The surface this binder was built to cover belongs to the DUF7668 domain-containing protein. It is a patch of neighboring strands edged by loops, with one helical residue at its margin. The patch is strongly charged, acidic and basic side chains lying close together, but a few aromatic and aliphatic residues break it up. The binder is a minibinder, a small helical protein with long loops. Everything said here about structure or binding was computed by structure prediction; nothing was measured in the laboratory.

The target sequence: MIEDVVRQIVLLLVHGEFEKLENMKMLGPSTREEYALALQNYLRGREVLCEPPPEAFSQLEVDKTRDAKRWRVDFDLWTDRGRSDLTAQIYVEEVSPGVGHGVLYDLRVL

The starting design: SIRERLKELIKEIKELYKKGDYEELDKKIDEFYDLRDIYLNGGKPVPPRNRVRRVFRDEDPEEEIARRYKKLISRYGDLEFDEDGRLVPRNR

Structure prediction before any mutation:
């Protein structure tokens, strides 16, 4: 559940599919333009976002929020220079048994 | 130099974490990354990062700051610079 949700959001980010993230209600408090600008400012034409290796998704560090209603994942994005210090802050909640919904809450150097 | 200031900020950040002064720690971490961005841009101002940060009621602000610290130290605790002037993290 959590791994699949995080993979979905991260791969959409890597492929620049911000409109799809928006349509799926996965952008949290920021607009697609704000996230796209954050990526441009970080990458500066010097790096290219890449799909993470599979083990990045199988080895997630997952924390429960204080109210125990959500999981938090801080996922470092990857570029052609390897694992970056640009972190996707993702919250996941279970909306029905075994079915998760995730939002990208922030995209920053944590 | 900016390189020396970045190294100084790492030392100050370590000290603030040991003291448990999380309010100042959070500010110093922001200073480190702002200065790092300037350094990576040849010492010139950079475009503002497009981010929105809201306080979740179900988050512990000190735990959030501790997570920021741990990430920074894992990346830049022994800060080095490569031949291209990039910061070289130890734990990649």
């Amino acid at each position: 559940m959590i791994e699949d949700v995080v993979r979905q959001i991260v791969l959409l980010l890597v492929h620049g599919e911000f409109e799809k993230l928006e349509n799926m209600k996965m952008l949290g408090p920021s607009t697609r333009e704000e996230y796209a600008l954050a990526l441009q400012n970080y990458l500066r034409g010097r790096e290219v976002l890449c799909e993470p290796p599979p083990e990045a998704f199988s080895q997630l560090e997952v924390d429960k929020t204080r109210d125990a209603k959500r999981w938090r994942v801080d996922f470092d994005l990857w570029t052609d220079r390897g694992r970056s210090d640009l972190t996707a802050q993702i919250y996941v909640e279970e909306v029905s048994p075994g079915v998760g919904h995730g939002v990208l809450y922030d995209l920053r150097v944590l | 130099s900016i390189r020396e200031r970045l190294k100084e900020l790492i030392k100050e950040i370590k000290e603030l974490y040991k003291k448990g002064d999380y309010e100042e720690l959070d500010k110093k971490i922001d200073e480190f990354y702002d200065l790092r961005d300037i350094y990576l841009n040849g010492g010139k101002p950079v475009p503002p990062r497009n981010r929105v940060r809201r306080v979740f009621r179900d988050e512990d602000p000190e735990e959030e700051i501790a997570r920021r610290y741990k990430k920074l130290i894992s990346r830049y605790g022994d800060l080095e610079f490569d031949e291209d002037g990039r910061l070289v993290p130890r734990n990649r």

In the starting model, the binder's third helix supplied much of the interface. Its Glu64 paired with the target's Arg72, while its Lys71 and Arg75 both formed salt bridges with the target's Asp76. On helix 2, the binder's Arg36 paired with the target's Asp85 and Tyr33 packed against the target's Val109. The loop between these helices laid the binder's Phe56 against the target's Tyr91 and Tyr105. Each round below introduced one or two mutations into the parent, meaning the best design up to that point.

The first round put aspartate in place of Glu64, on helix 3, and tryptophan in place of Arg92, in the C-terminal loop. Predicted binding was about the same, and the parent stayed. Glu64 had paired with the target's Arg72 and hydrogen-bonded to its Gln89; Asp64 lost the second contact but paired with both Arg72 and Arg108 of the target. Trp92 packed on the target's Arg83, where Arg92 had made no steady contact. The retained negative charge at position 64 may explain why little changed.

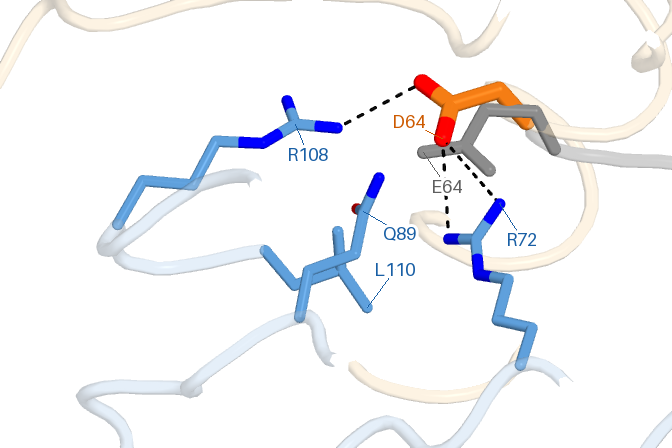
Aspartate (orange) in place of the binder's Glu64 (gray), with the target's Arg72, Gln89, Arg108 and Leu110 in blue. These views use one predicted model apiece and draw its polar contacts as dashes; the text goes by what most predictions agree on, which may be fewer bonds.

The next round combined valine in place of Ile29, on helix 2, with glutamate in place of Arg86, in the C-terminal loop. The pair was computed to be neutral, so the parent was kept. Neither Ile29 nor Val29 touched the target. Arg86 had made no steady contact either, whereas Glu86 formed a salt bridge with the target's Arg81, as opposite charges would allow. Elsewhere, the binder's Glu64 and Arg75 lost hydrogen bonds to the target's Gln89 and Thr87, which may have offset that gain.

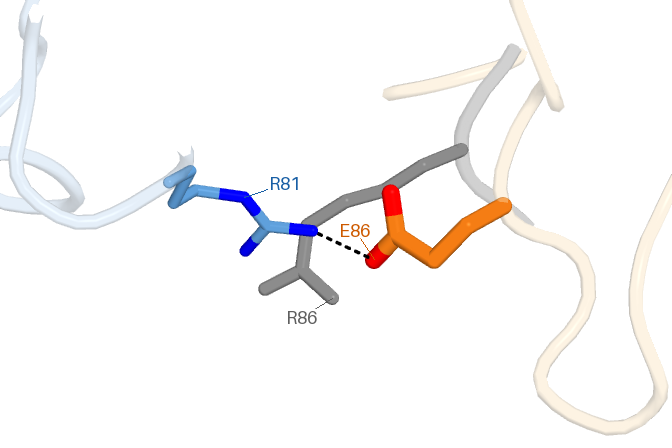
Glutamate in place of the binder's Arg86, shown with the target's Arg81.

Isoleucine in place of Arg36, on helix 2, was then tried alone. The mutation was predicted to weaken binding, and the parent stood. Arg36 had formed a salt bridge with the target's Asp85. The model with Ile36 was too uncertain for its new contacts to be read, but an uncharged side chain cannot replace that charge pair, which is the likeliest reason for the loss.

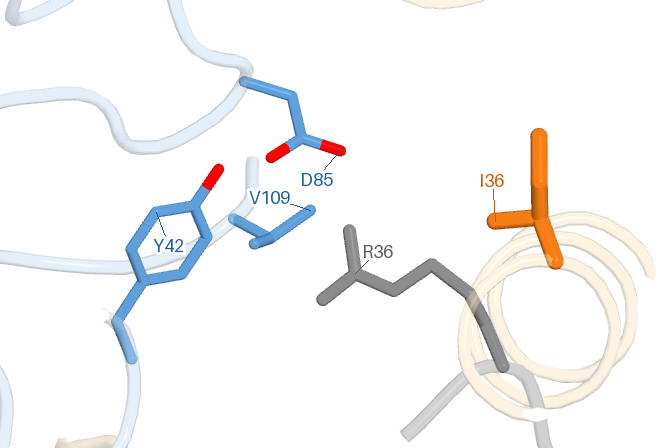
Isoleucine in place of the binder's Arg36, near the target's Tyr42, Asp85 and Val109.

Another round placed tyrosine in place of Arg75, on helix 3. Predicted binding was essentially unchanged, and the parent was retained. Arg75 had paired with the target's Asp76, packed on Asp85 and hydrogen-bonded to Thr87 and to the backbone of Asp85. Tyr75 gave up the salt bridge but hydrogen-bonded to the target's Asp76 and Arg83 and to the backbone of Ser84, and packed on Ser84 and Asp85. The new polar contacts seem to have compensated for the lost charge.

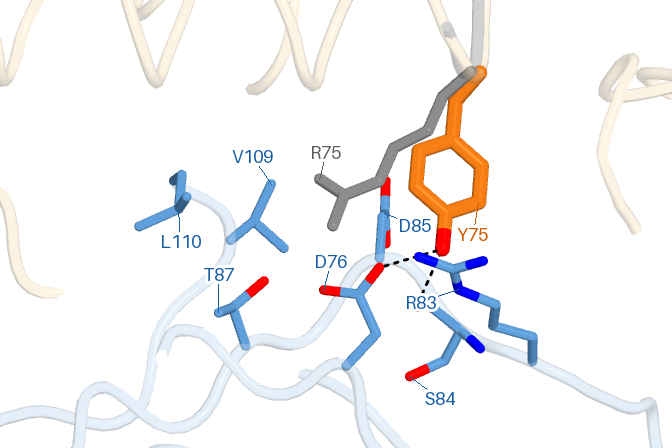
Tyrosine in place of the binder's Arg75, with the target's Asp76, Arg83, Ser84, Asp85, Thr87, Val109 and Leu110.

Aspartate in place of Leu40, on helix 2, came next. Predicted binding was stronger, and Asp40 was carried forward into a new parent. Neither Leu40 nor Asp40 made a steady contact with the target. The binder's Arg54 newly packed on the target's Tyr105, while its Arg86 came close to the like-charged Arg46. These modest shifts do not clearly account for the improvement.

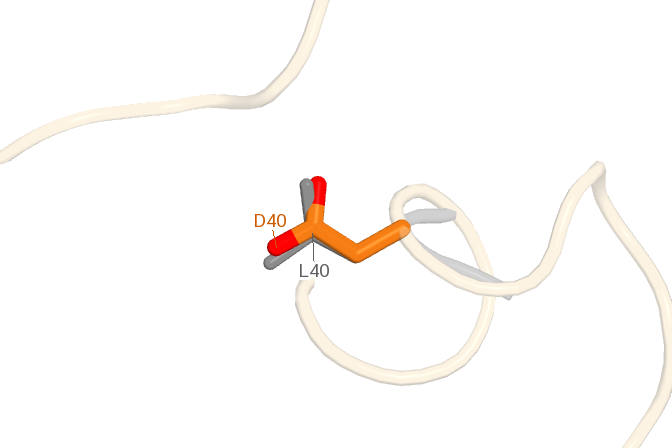
Aspartate in place of the binder's Leu40, with the old binder laid onto the new pose and no target residue close enough to be drawn.

With Asp40 in place, tyrosine replaced Arg67 on helix 3. This mutation was computed to be unfavorable, and the parent was unchanged. Arg67 had formed salt bridges with the target's Asp63 and Asp74, although it also lay near the like-charged Arg72. Tyr67 kept a hydrogen bond to Asp74 and packed on Asp74 and Leu110, but could form neither salt bridge. The binder's Lys71 also lost its pairing with the target's Asp76. Loss of positive charge beside acidic residues is a reasonable explanation.

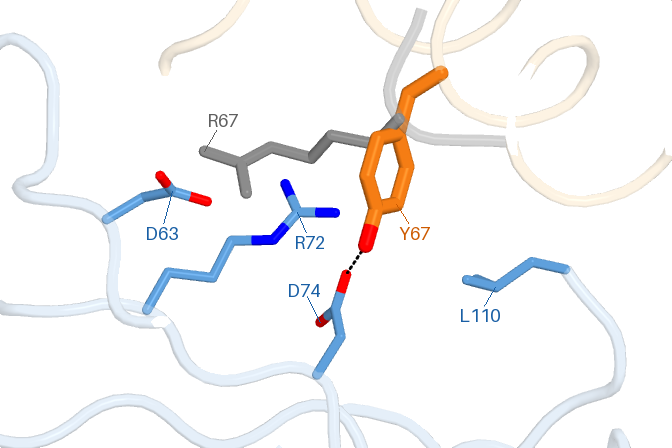
Tyrosine in place of the binder's Arg67, with the target's Asp63, Arg72, Asp74 and Leu110.

Histidine in place of Tyr76, toward the end of helix 3, was the following mutation. It was predicted to weaken binding and was not kept. Tyr76 had hydrogen-bonded to the target's Asp85; His76 made no steady contact at all. The binder's Arg67 also stopped packing on the target's Asp63. The missing hydrogen bond probably contributed.

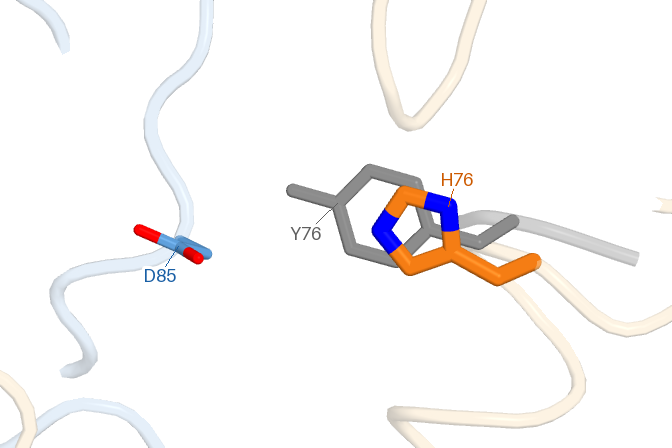
Histidine in place of the binder's Tyr76, shown with the target's Asp85.

A double mutation followed: valine in place of Arg68, on helix 3, and glutamate in place of Asp82, in the loop beyond it. Together they were computed to be unfavorable, and the parent remained. Arg68 had packed on the target's Leu110 while lying near the like-charged Arg108, and Val68 preserved the packing. Asp82 had paired with the target's Arg81, a contact Glu82 did not recover despite having the same charge. That lost pairing may have mattered, but the two mutations cannot be separated.

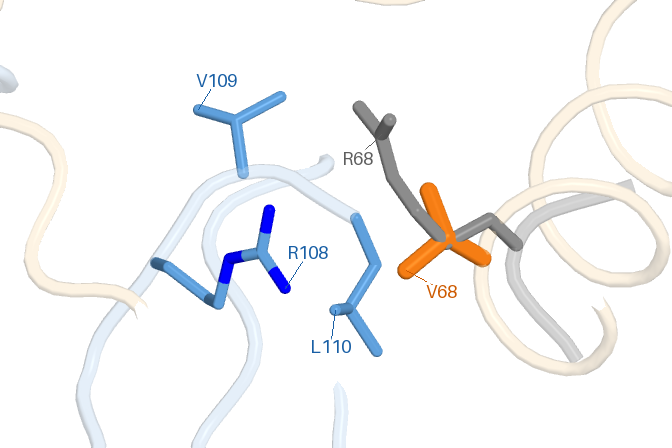
Valine in place of the binder's Arg68, with the target's Arg108, Val109 and Leu110.

Tyrosine in place of Glu63, on helix 3, was paired with glutamate in place of Pro89, in the C-terminal loop. Predicted binding was weaker, leaving the parent as it was. Glu63 had made no steady contact, and Tyr63 only grazed the target's Asp63 and Arg72. Pro89 had lightly touched the target's Arg83 and Asp85; Glu89 kept only the slight contact with Arg83. The whole pose shifted, and the binder's Tyr76 lost its hydrogen bond to the target's Asp85. The shift fits the weaker prediction, though either mutation could have caused it.

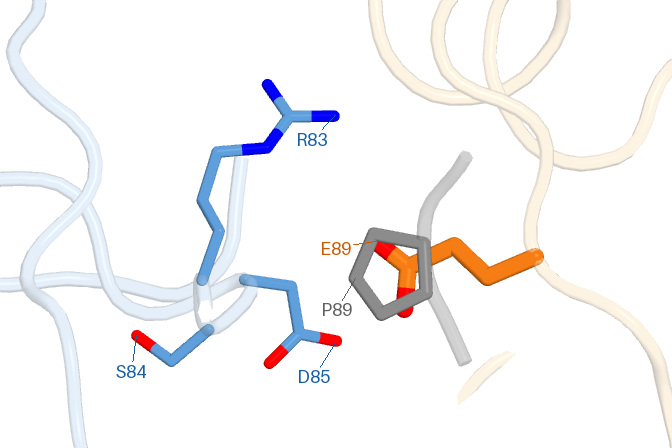
Glutamate in place of the binder's Pro89, with the target's Arg83, Ser84 and Asp85.

In the loop between helices 2 and 3, tyrosine was placed in place of Arg53 and methionine in place of Glu59. The combination was predicted to strengthen binding and became the parent. Arg53 had made no steady contact, whereas Tyr53 packed on the target's Arg108. Glu59 had paired with the target's Arg72 and hydrogen-bonded to Tyr91; Met59 gave up both but packed on Thr65 and Arg72, while its backbone hydrogen-bonded to Arg66. The binder's Arg54 also gained hydrogen bonds to the target. Added packing may have outweighed the lost charge pair, but the two mutations' shares are unknown.

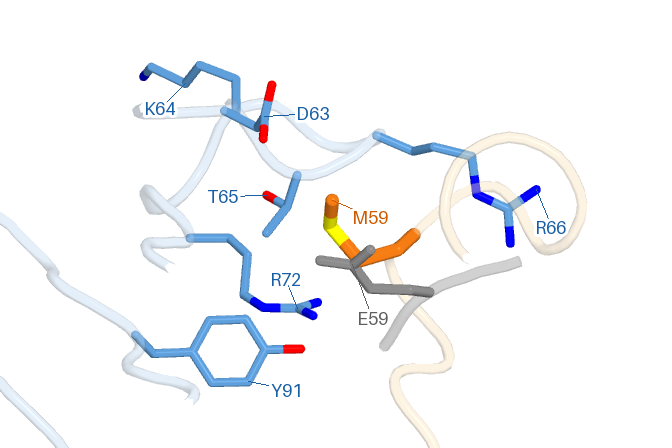
Methionine in place of the binder's Glu59, with the target's Asp63, Lys64, Thr65, Arg66, Arg72 and Tyr91.

The new parent was tested with glutamate in place of Tyr53, in the same loop, and arginine in place of Lys71, on helix 3. Predicted binding was far weaker, and the parent held. Tyr53 had packed on the target's Arg108, but Glu53 made no steady contact despite its opposite charge. Arg71 kept the salt bridge with the target's Asp76 and added one with Glu61. Meanwhile, the binder's Arg54 lost its contacts with the target's Pro29 and Ser30. Lost aromatic packing at position 53 may have contributed, though the round does not isolate it.

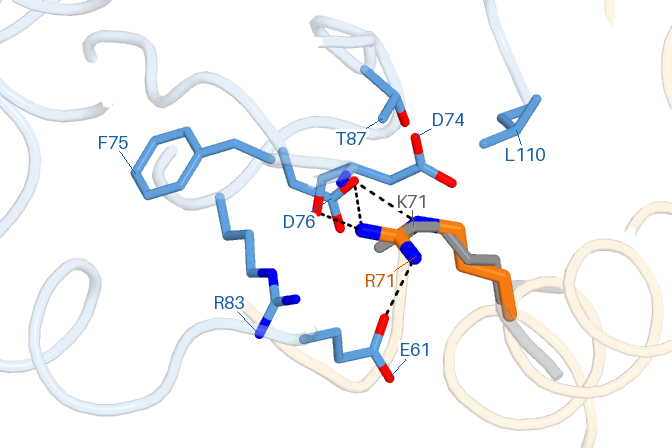
Arginine in place of the binder's Lys71, with the target's Glu61, Asp74, Phe75, Asp76, Arg83, Thr87 and Leu110.

Also in the loop, tyrosine was tried in place of Arg51. This single mutation was computed to be highly unfavorable, so the parent did not change. Arg51 had no steady contact in the parent model, and Tyr51 actually gained packing on the target's Val109. Elsewhere, the binder's Arg54 lost its hydrogen bond to the backbone of the target's Pro29, Phe56 no longer packed on Arg72, and Asp82 lost its salt bridge with Arg81. The local contact does not explain the result; these losses may.

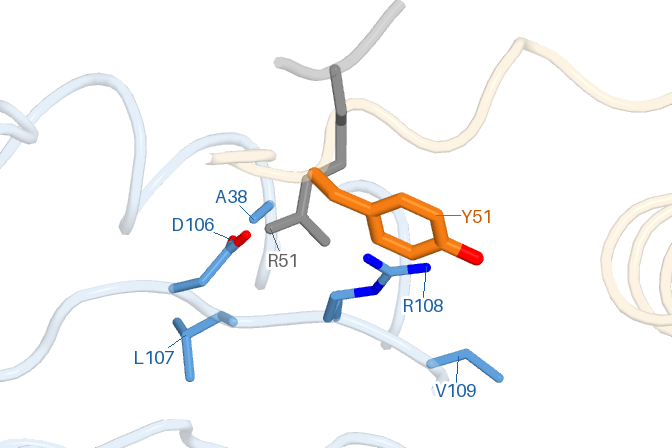
Tyrosine in place of the binder's Arg51, with the old binder laid onto the new pose and the target's Ala38, Asp106, Leu107, Arg108 and Val109.

Position 68 on helix 3 was revisited with glutamine in place of Arg68. Predicted binding was much weaker, and the arginine stayed in the parent. Arg68 had packed on the target's Leu110 and hydrogen-bonded to its backbone, despite the nearby Arg108. The glutamine model was too uncertain to show what replaced those contacts. Glutamine is shorter and uncharged, so it may have been unable to maintain them.

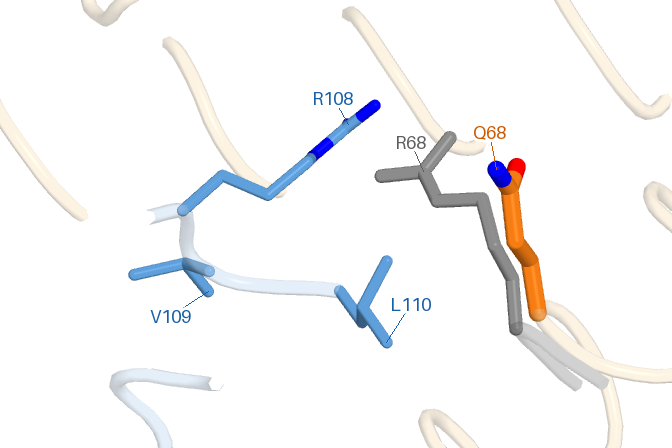
Glutamine in place of the binder's Arg68, with the target's Arg108, Val109 and Leu110.

Leucine in place of Arg57, in the loop, formed the next round. The mutation was predicted to weaken binding greatly, and it was dropped. Arg57 had touched the target through its backbone, hydrogen-bonding to Arg66. Leu57 instead made a backbone hydrogen bond to the target's Tyr91 and packed on Tyr105. The binder's Arg54 lost its contacts with Pro29, Ser30 and Tyr105 of the target. A displaced loop is a plausible cause, since the arginine side chain had no steady contact to lose.

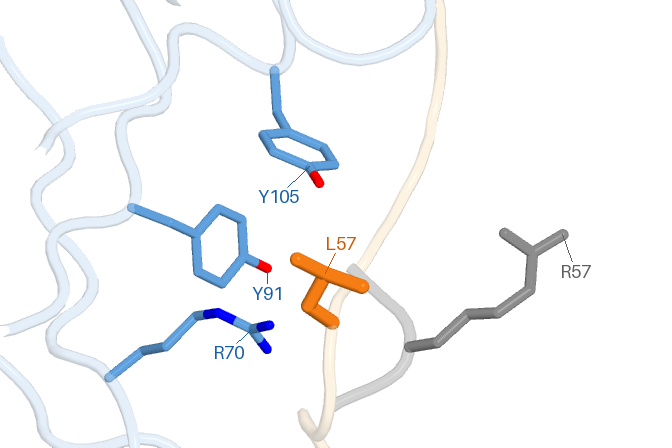
Leucine in place of the binder's Arg57, with the old binder laid onto the new pose and the target's Arg70, Tyr91 and Tyr105.

Leucine was also tried in place of Lys71, on helix 3. It was computed to be strongly unfavorable, and the parent kept its lysine. Lys71 had formed a salt bridge with the target's Asp76 and packed on Leu110; Leu71 kept only the packing. Contacts made by the binder's Tyr33, Tyr53 and Arg54 were lost as well. Losing a positive charge opposite an aspartate is the simplest explanation.

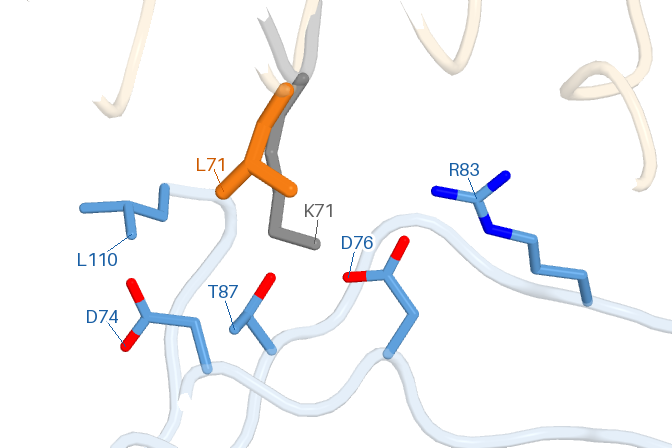
Leucine in place of the binder's Lys71, with the target's Asp74, Asp76, Arg83, Thr87 and Leu110.

The subsequent mutation was tyrosine in place of Phe81, in the loop after helix 3. Predicted binding was stronger, and Tyr81 entered the parent. Neither side chain made a steady contact with the target, and no other contact changed noticeably. The interface therefore offers no explanation for the gain.

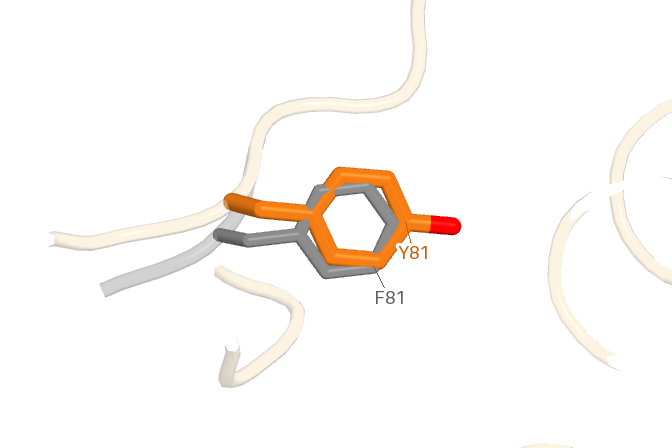
Tyrosine in place of the binder's Phe81, with no target residue close enough to be drawn.

Helix 3 was altered again with asparagine in place of Arg75. Predicted binding held level, so the parent was not replaced. Arg75 had paired with the target's Asp76, packed on Asp85 and hydrogen-bonded to Thr87 and to the backbone of Leu110. Asn75 retained none of these, making only a hydrogen bond to the target's Arg83. The binder's Arg90 gained a backbone hydrogen bond to that same residue. Such small replacements hardly explain so little change, but the earlier tyrosine had been tolerated here too.

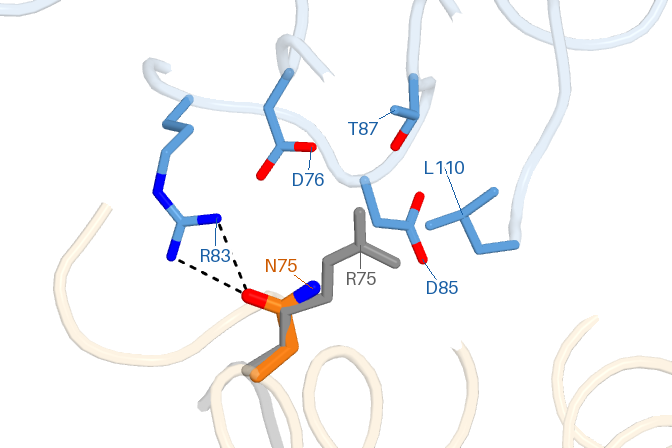
Asparagine in place of the binder's Arg75, with the target's Asp76, Arg83, Asp85, Thr87 and Leu110.

One more round joined glycine in place of Arg51 with glutamine in place of Phe56, both in the loop. The pair was predicted to weaken binding, and the parent survived. In this parent, Arg51 formed a salt bridge with the target's Asp106; Gly51 made only faint contact with Ala38 and Leu107. Phe56 had packed on the target's Arg72, Gln89, Tyr91 and Tyr105. Gln56 hydrogen-bonded to the first three and packed only on Tyr105. Lost charge at position 51 and lost aromatic packing at position 56 could both have contributed.

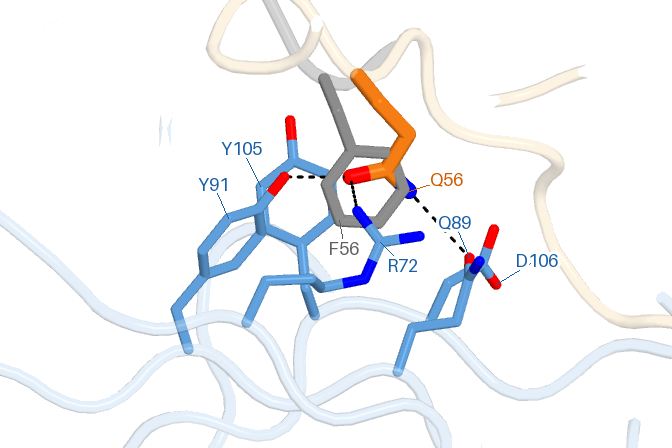
Glutamine in place of the binder's Phe56, with the target's Arg72, Gln89, Tyr91, Tyr105 and Asp106.

With that round the series closed. The best design overall was the parent carrying Asp40, Tyr53, Met59 and Tyr81, and its predicted binding was far stronger than that of the starting design.

The final design: SIRERLKELIKEIKELYKKGDYEELDKKIDEFYDLRDIYDNGGKPVPPRNRVYRVFRDMDPEEEIARRYKKLISRYGDLEYDEDGRLVPRNR

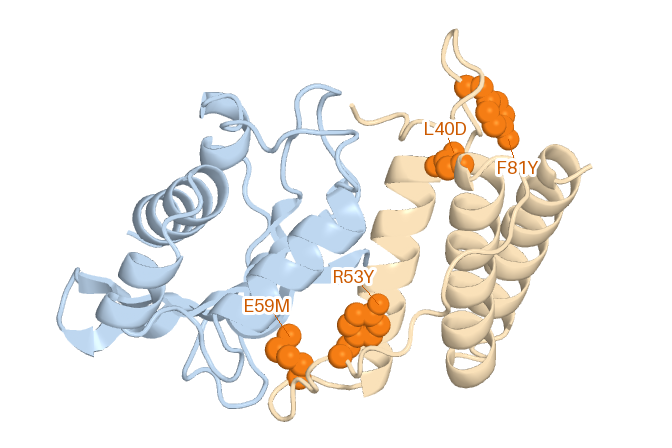
The whole final complex, with the target in pale blue, the binder in pale orange and the side chains that differ from the start as orange spheres.

Taken together, the predictions favor a binder that meets this target's acidic residues with well-placed positive charge. Arg36 faces the target's Asp85, Arg67 faces Asp63 and Asp74, and Lys71 faces Asp76; uncharged replacements at all three were predicted to weaken binding. Arginine at position 71 kept the pairing with Asp76 but also fared badly, alongside a second mutation, so charge alone may not suffice there. Arg68 is best kept as well: glutamine alone was strongly disfavored, and valine was unfavorable in a pair. Position 75 is more forgiving, since tyrosine and asparagine both matched arginine. At position 64, a shorter acid was tolerated alongside another mutation, consistent with a need for negative charge near the target's Arg72.

Tyr76 merits keeping for its hydrogen bond to the target's Asp85. In the loop, the predictions favor an aromatic residue at position 53, against the target's Arg108, and methionine at 59, though these two arrived together. Phe56 is probably best left to pack on the target's tyrosines, with the doubt that its only replacement was paired with another mutation. Arg51 and Arg57 are also worth preserving, even though their side-chain contacts do not fully explain why. Finally, Asp40 and Tyr81 improved the prediction without steady side-chain contact with the target, so positions outside the direct interface deserve attention too. What the predictions advise against is exchanging the key basic residues for neutral ones, or disturbing the loop that holds Arg54 against the target's Pro29 and Ser30.